# Swaps in a nanobody against large polyvalent protein associated domain-containing protein

Target, large polyvalent protein associated domain-containing protein: MAYMNKEKKAKIVEAVKAVLPKGWKATFAIRHYSTIVCTIRSGPFDLVSKMDHKSVKEGYPDGFTYININHYHAHTYSSDKEFTATLEKIINALNTDNYDRSDIMTDYFNVGHYIDLQFGSWDKPFKNSAA

Starting nanobody binder, numbered sequentially along its chain: QVQLVESGGGSVQAGGSLRLSCAASGSLSNIYMMGWFRQAPGKEREGVAALEVRTGEEYYADSVKGRFTVSLDNAKNTVYLQMNSLKPEDTALYYCAAFETLRGRGGPIILPAYWGQGTQVTVSA

Here is the predicted structure of the unmutated complex.
Amino acid sequence: MAYMNKEKKAKIVEAVKAVLPKGWKATFAIRHYSTIVCTIRSGPFDLVSKMDHKSVKEGYPDGFTYININHYHAHTYSSDKEFTATLEKIINALNTDNYDRSDIMTDYFNVGHYIDLQFGSWDKPFKNSAA
Amino acid sequence: QVQLVESGGGSVQAGGSLRLSCAASGSLSNIYMMGWFRQAPGKEREGVAALEVRTGEEYYADSVKGRFTVSLDNAKNTVYLQMNSLKPEDTALYYCAAFETLRGRGGPIILPAYWGQGTQVTVSA
């Protein structure tokens, strides 16, 4: 059964900070005792320009940028190879001490913990620190 | 296509209360979350309170917890913000927003796709 506590979070936070690029700022929270939430608050890049998804560019007319990342498919968001590699490193770090014992054929889901990776949050947008 | 119309703004003394309304119309089937944002002069727009339409789960910024309550009247497609114990720091232009779920490569993306024109709230000391 999935669970997250302060001790597991501390290991994950250390691992993520070791792979965050210079100038990327992140915060971490535990949600529902089962989920590590990693929020990239800011970084020295234009987030919208990194995304290949047309609707992301059209949906942000006032610069409010909040994007959840499906960590199972991180390589599908951007053609920028360096950005994609960074996402994959962060996701690997978020999987510290994780496991997946799920059985898709029986809809049985059994993971060590859940991961929520996002840029910005619903109430505060991601900030381009180079702007 | 979604239209949002806010009402209920005004001036009040500190400690007072206001209730904002946001009437939604149009194609609402893809709306994931509705909520309230605010922007004071010289500051960035920030979220205040929001509600997931399907589950009813409520979200609040730390600065308003315990003072503001978001709610939804499904029959009227109207989202409310009850603001109690108002402070001068709450002075801002308040916007209603609706978050749409978009499907794309890699999975769903949630965007604040629709915004109202805003209603002014002014709290005097």

All structures and binding outcomes here are computed estimates, and none has been measured.

## P112I

Binder Pro112, in CDR3, rests against target Phe64. Is the P112I design a weaker or stronger partner for the target?

Stronger, by prediction, and it becomes the reference. In a shifted pose, Ile112 keeps that contact and adds a backbone hydrogen bond to target Phe64, which binder Trp115 now touches too. Isoleucine has the backbone NH that proline lacks, which probably helps the chains pair.

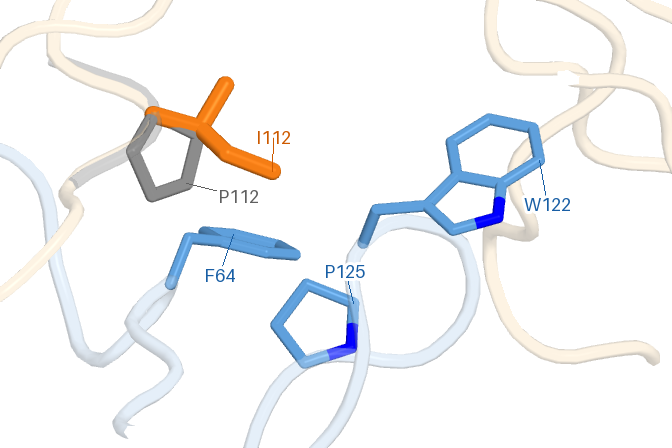
P112I near target Phe64, Trp122 and Pro125, with the old side chain gray, the new one orange and target residues blue. Dashes in these pictures mark polar contacts in a single prediction; some don't hold up in repeat predictions, and the text doesn't count them.

## I109L

Binder Ile109 nestles against target Met51, His53 and Ile67. Verdict on I109L?

Detrimental to predicted binding, so Ile109 stays. Leucine trades those contacts for a backbone bond to target Asn68. The binder moves, and its Arg105 and Gly106 lose their backbone pairing with target Asp52 and Thr76. Isoleucine's branching seems to fit this largely nonpolar patch better.

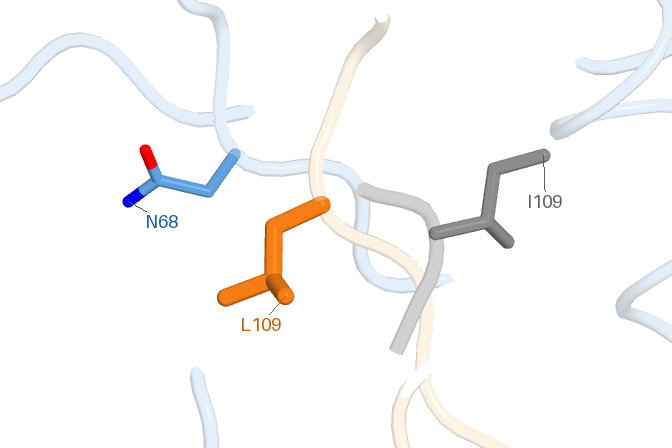
I109L beside target Asn68.

## G106A

The backbone of binder Gly106 hydrogen-bonds to target Thr76 and Tyr77, both helical. In which direction does G106A shift affinity?

Downward; predicted affinity drops, and the reference stands. Ala106 loses those bonds and only grazes target His73. The loop may need glycine's small size or backbone freedom to approach the helix.

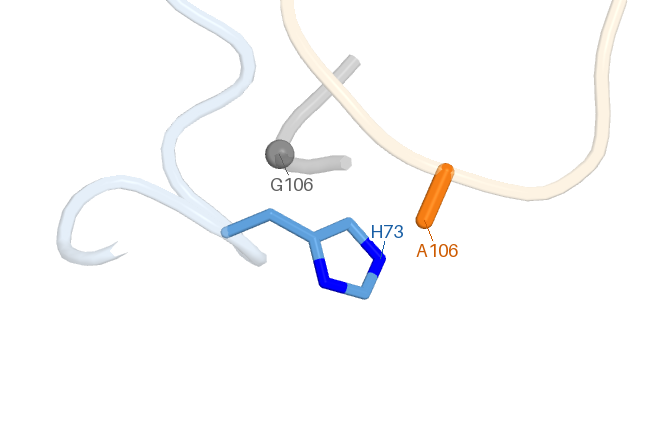
G106A beside target His73.

## L102V

Binder Leu102, in CDR3, leans on target His53 and Ser55. True or false: L102V strengthens binding?

False; modelled binding weakens, and the swap is dropped. Valine hardly reaches either residue, and binder Ile109 leaves target Ile67 as the pose changes. Leucine's extra length may help hold this particular loop arrangement.

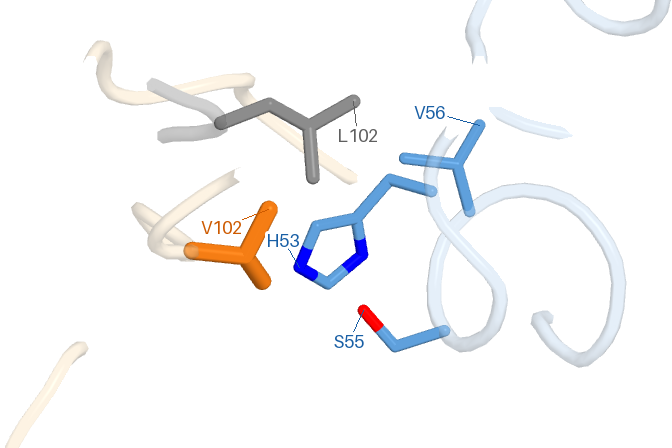
L102V near target His53, Ser55 and Val56.

## I112F

Binder Ile112 meets target Phe64 through both side chain and backbone. Does I112F affect binding?

It seems to: computed binding weakens, so Ile112 remains. Phe112 lies against target Glu58 and Gly59 instead, giving up the Phe64 packing and backbone bond. The ring is probably too bulky to sit where isoleucine does.

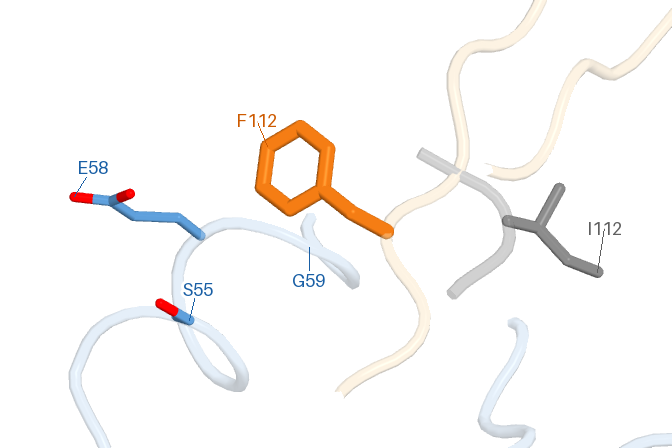
I112F near target Ser55, Glu58 and Gly59.

## F99L

Binder Phe99, early in CDR3, contacts target Tyr66 on a strand. Which better describes the F99L design: a stronger binder than the reference, or a weaker one?

A weaker one in the prediction, and it is set aside. The overall pose holds, but Leu99 touches target Phe64 in place of Tyr66. A flat ring likely suits this aromatic surface better than a branched chain.

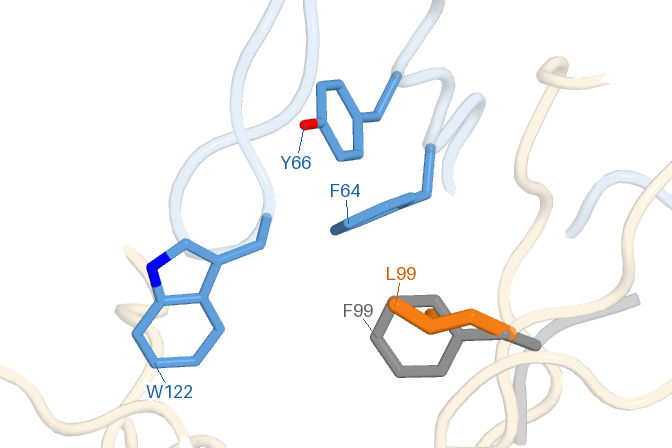
F99L among target Phe64, Tyr66 and Trp122.

## G104V, I109V and L111R

Binder Gly104 skims target Asp52 and His53, binder Ile109 sits against target Met51, His53 and Ile67, and binder Leu111 touches target Tyr60 and Thr65. Is a design with G104V, I109V and L111R a weaker or stronger partner?

Weaker, the prediction suggests, leaving the reference unchanged. Val104 meets target His53, Val109 moves to target Asn68, and Arg111 contacts target Tyr66 and hydrogen-bonds to Asn68. Leaving the nonpolar patch may be costly, as with I109L, but no single swap can be blamed.

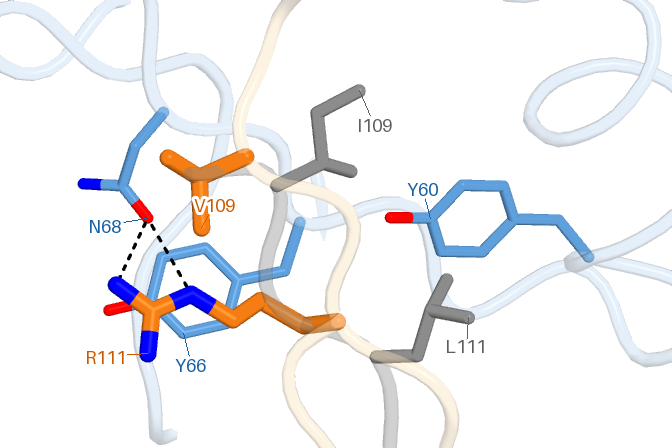
I109V and L111R near target Tyr60, Tyr66 and Asn68.

## A113V

Binder Ala113, late in CDR3, touches target Tyr60. Verdict on A113V?

Predicted to be detrimental, so alanine stays. Val113 contacts target Phe64 instead, and binder Arg105 and Gly106 lose their backbone pairing with the target. Added bulk here may displace distant parts of the loop.

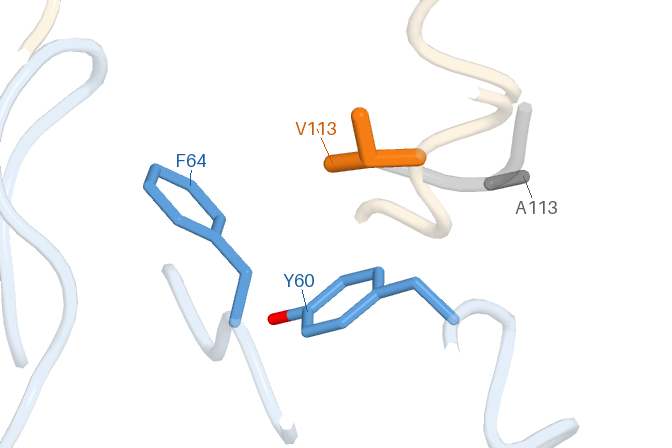
A113V near target Tyr60 and Phe64.

## G104S, R105M and I109V

Binder Arg105 forms a salt bridge and a backbone bond with target Asp52 and rests on target Thr76. Binder Gly104 brushes target Asp52 and His53, while binder Ile109 covers target Met51, His53 and Ile67. Which way do G104S, R105M and I109V move affinity?

Sharply downward, by prediction, and the reference holds. The design has no reliably modelled pose, so its contacts cannot explain the loss or single out a swap.

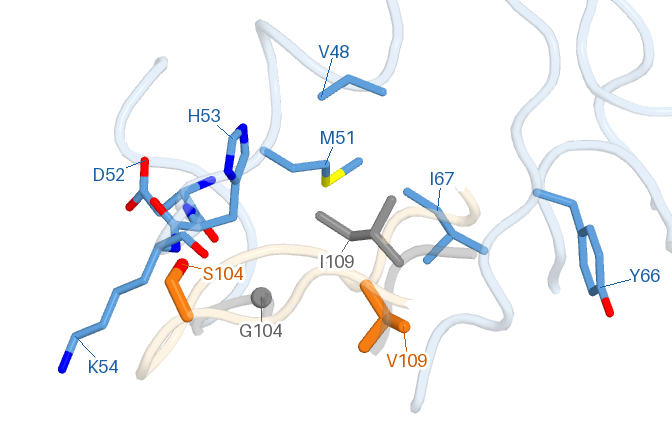
G104S and I109V overlaid on the reference pose, near target Met51, Asp52, His53 and Ile67.

## G106N

Binder Gly106 bonds through its backbone to target Thr76 and Tyr77. True or false: G106N strengthens binding?

False; binding is expected to weaken, and glycine is kept. Asn106 touches and hydrogen-bonds to target His73, but the helix bonds vanish and binder Ile109 slips off target His53 and Ile67. As with alanine, a side chain here appears to disturb the loop's fit.

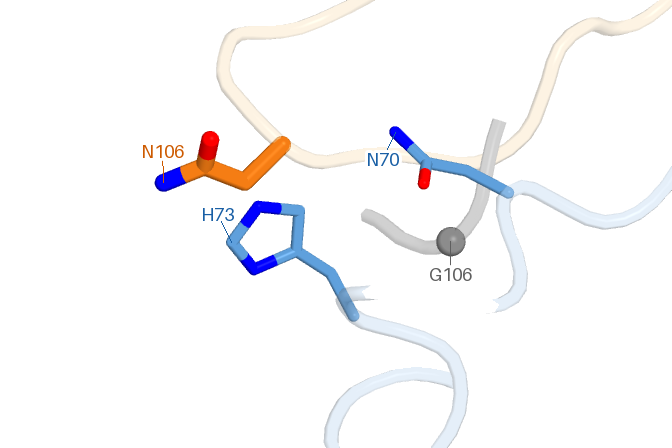
G106N near target Asn70 and His73.

## F99Y, R105P and L111R

Binder Phe99 touches target Tyr66, binder Arg105 engages target Asp52 and Thr76, and binder Leu111 lies on target Tyr60 and Thr65. Do F99Y, R105P and L111R together affect binding?

They seem to: predicted binding improves, making this design the reference. In the new pose, Tyr99 lies against target Trp122 and hydrogen-bonds to its backbone. Pro105 fits against target His53, Thr76 and Tyr77, while Arg111 keeps target Tyr60 and bonds to the backbone of target Gly59.

Tyrosine and arginine add hydrogen-bond donors, and proline may stiffen the loop, though their contributions cannot be separated here. In this combination, the salt bridge to target Asp52 is dispensable.

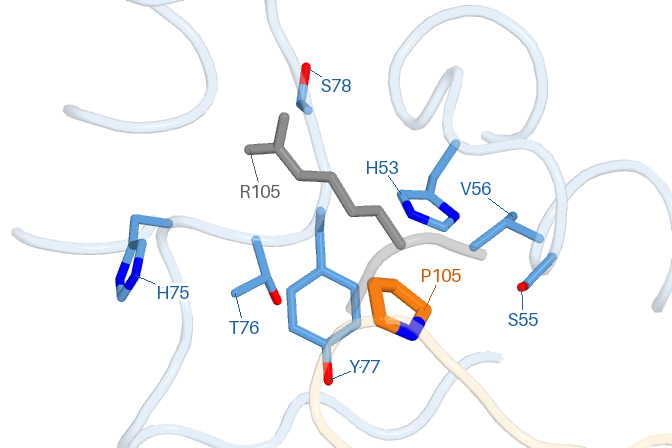
R105P near target His53, Thr76 and Tyr77.

## Y99P, R111K and I112P

Binder Tyr99 engages target Trp122, binder Arg111 meets target Gly59 and Tyr60, and binder Ile112 touches target Phe64. With Y99P, R111K and I112P, is the design a stronger binder than the reference, or a weaker one?

A far weaker one, as computed, and it is discarded. Its placement is too uncertain to assign contacts. The prolines remove an aromatic ring and backbone NH groups, a plausible cost, but the lysine could also contribute.

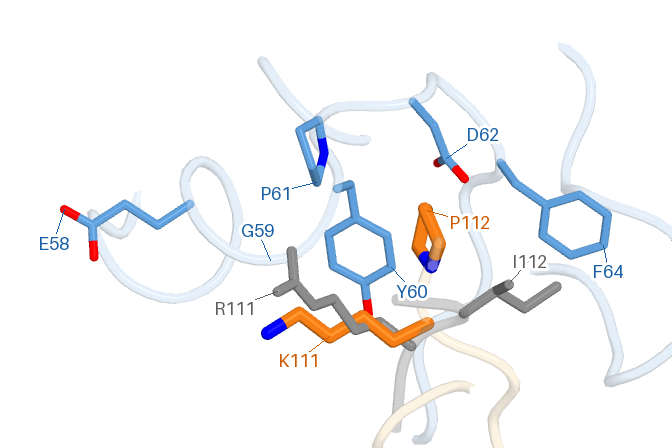
R111K and I112P overlaid on the reference pose, near target Gly59, Tyr60 and Phe64.

## E58T, G107A and P108D

Binder Glu58 in CDR2 and Gly107 and Pro108 in CDR3 make no lasting contact with the target. Do E58T, G107A and P108D give a weaker or stronger partner?

Stronger, in the prediction, and all three enter the reference. Ala107 tucks against target Ile69 and Tyr77, Asp108 pairs its backbone with that of target Asn68, and the Thr58 backbone bonds to target Arg31. As the binder resettles, its Met33 gains target Tyr66 and Trp122, while its framework loses bonds to target Asp123 and Lys127.

Alanine's methyl may fill a small nonpolar gap, and replacing proline frees an NH for strand pairing. The credit belongs to the swaps as a group.

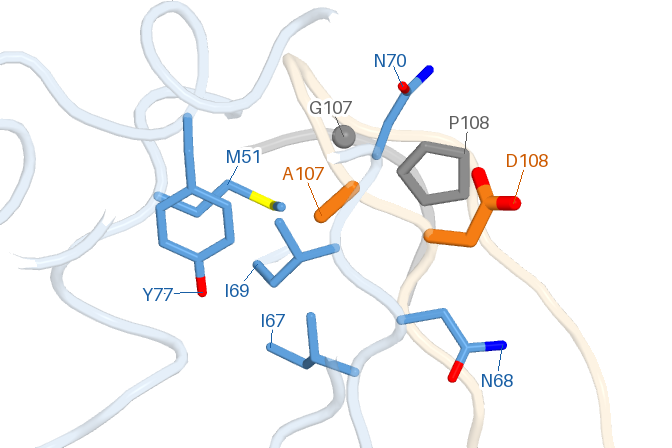
G107A and P108D near target Asn68, Ile69 and Tyr77.

## Y32H, L102T and I110M

Binder Tyr32, in CDR1, lightly brushes target Tyr66 and Asn68. Binder Ile110 lies on both and pairs its backbone with Tyr66, while binder Leu102 touches target Val56. Verdict on Y32H, L102T and I110M?

Neutral; predicted binding is about the same, so the reference is kept. His32 has no stable contact and Thr102 only skims the target. Met110 retains the target Tyr66 contacts and adds backbone pairing with target Thr65. Length at binder position 102 may matter less in this pose, or gains and losses may cancel.

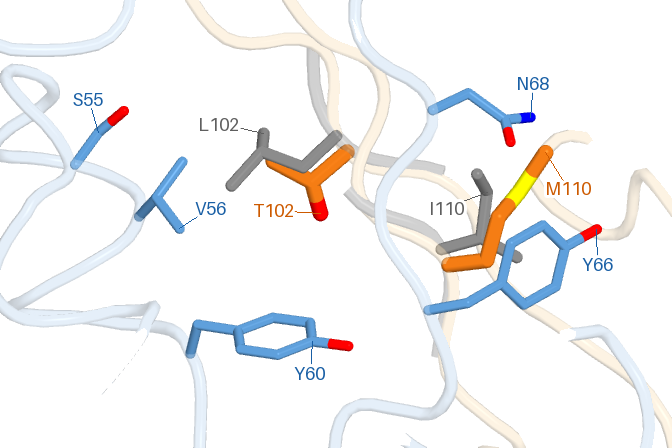
L102T and I110M near target Val56, Tyr60, Tyr66 and Asn68.

## R111L

Binder Arg111 lies along target Tyr60 and Thr65. In which direction does R111L shift affinity?

Downward; predicted affinity falls steeply, and arginine stays. Leu111 keeps target Tyr60 but loses Thr65. Farther away, binder Met33 leaves target Tyr66, and binder Glu57 loses its salt bridge to target Arg31. Arginine's reach may steady the wider interface, although the local change alone hardly explains so large a drop.

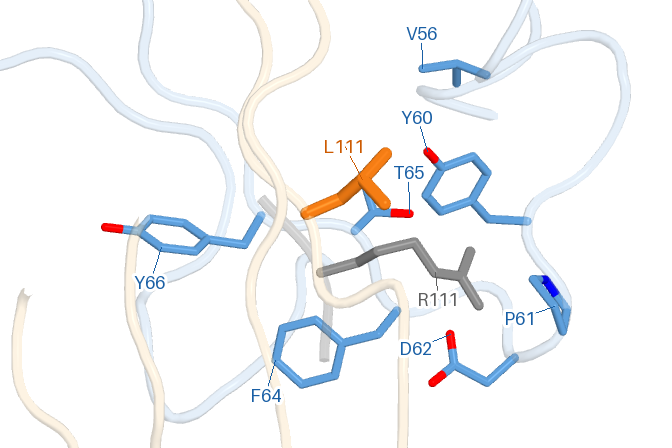
R111L near target Tyr60, Phe64 and Thr65.

## E58T, F99Y, R105P, G107A, P108D, L111R and P112I together

The best design overall carries these seven swaps. It is predicted to bind far better than the starting nanobody, with moderate confidence in its modelled interface.

Its sequence: QVQLVESGGGSVQAGGSLRLSCAASGSLSNIYMMGWFRQAPGKEREGVAALEVRTGETYYADSVKGRFTVSLDNAKNTVYLQMNSLKPEDTALYYCAAYETLRGPGADIIRIAYWGQGTQVTVSA

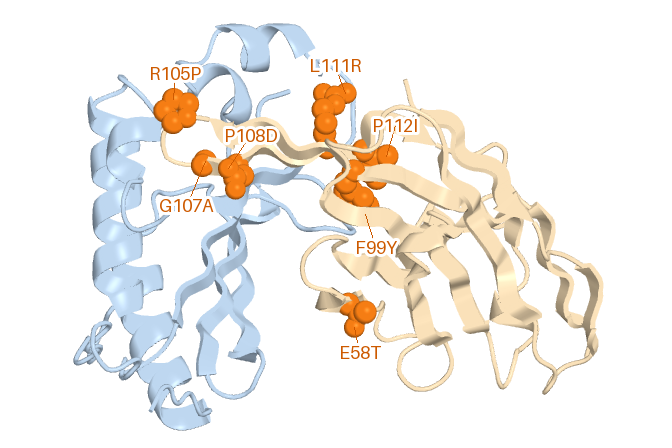
The whole complex, with the target pale blue, the binder pale orange and the swapped side chains as orange spheres.

## What the target wants from a binder

The predictions favor a CDR3 that runs along the target's strand and its flanking residues. Binder Gly106, Asp108, Ile110 and Ile112 pair their backbones with target Asn70, Asn68, Tyr66 and Phe64, respectively.

Single swaps support glycine at binder position 106 beside the target helix, isoleucine at 109 for target Met51 and Ile67, long arginine at 111 across target Tyr60 and Thr65, and isoleucine at 112 on target Phe64. They also favor a small residue at 113 and an aromatic ring at 99, near target Tyr66 and Trp122. Binder Thr58, Pro105, Ala107, Asp108 and the Tyr99 hydroxyl are supported only in combination. Outside CDR3, binder Met33, Phe37, Ala50 and Tyr59 cover the target's aromatic residues, and acidic binder Glu57 pairs with target Arg31.

In the binder, the predictions argue against adding a side chain at 106, reshaping Ile109, placing leucine at 99 or 111, placing proline or phenylalanine at 112, and, in the pose tested, using valine at 102 or 113.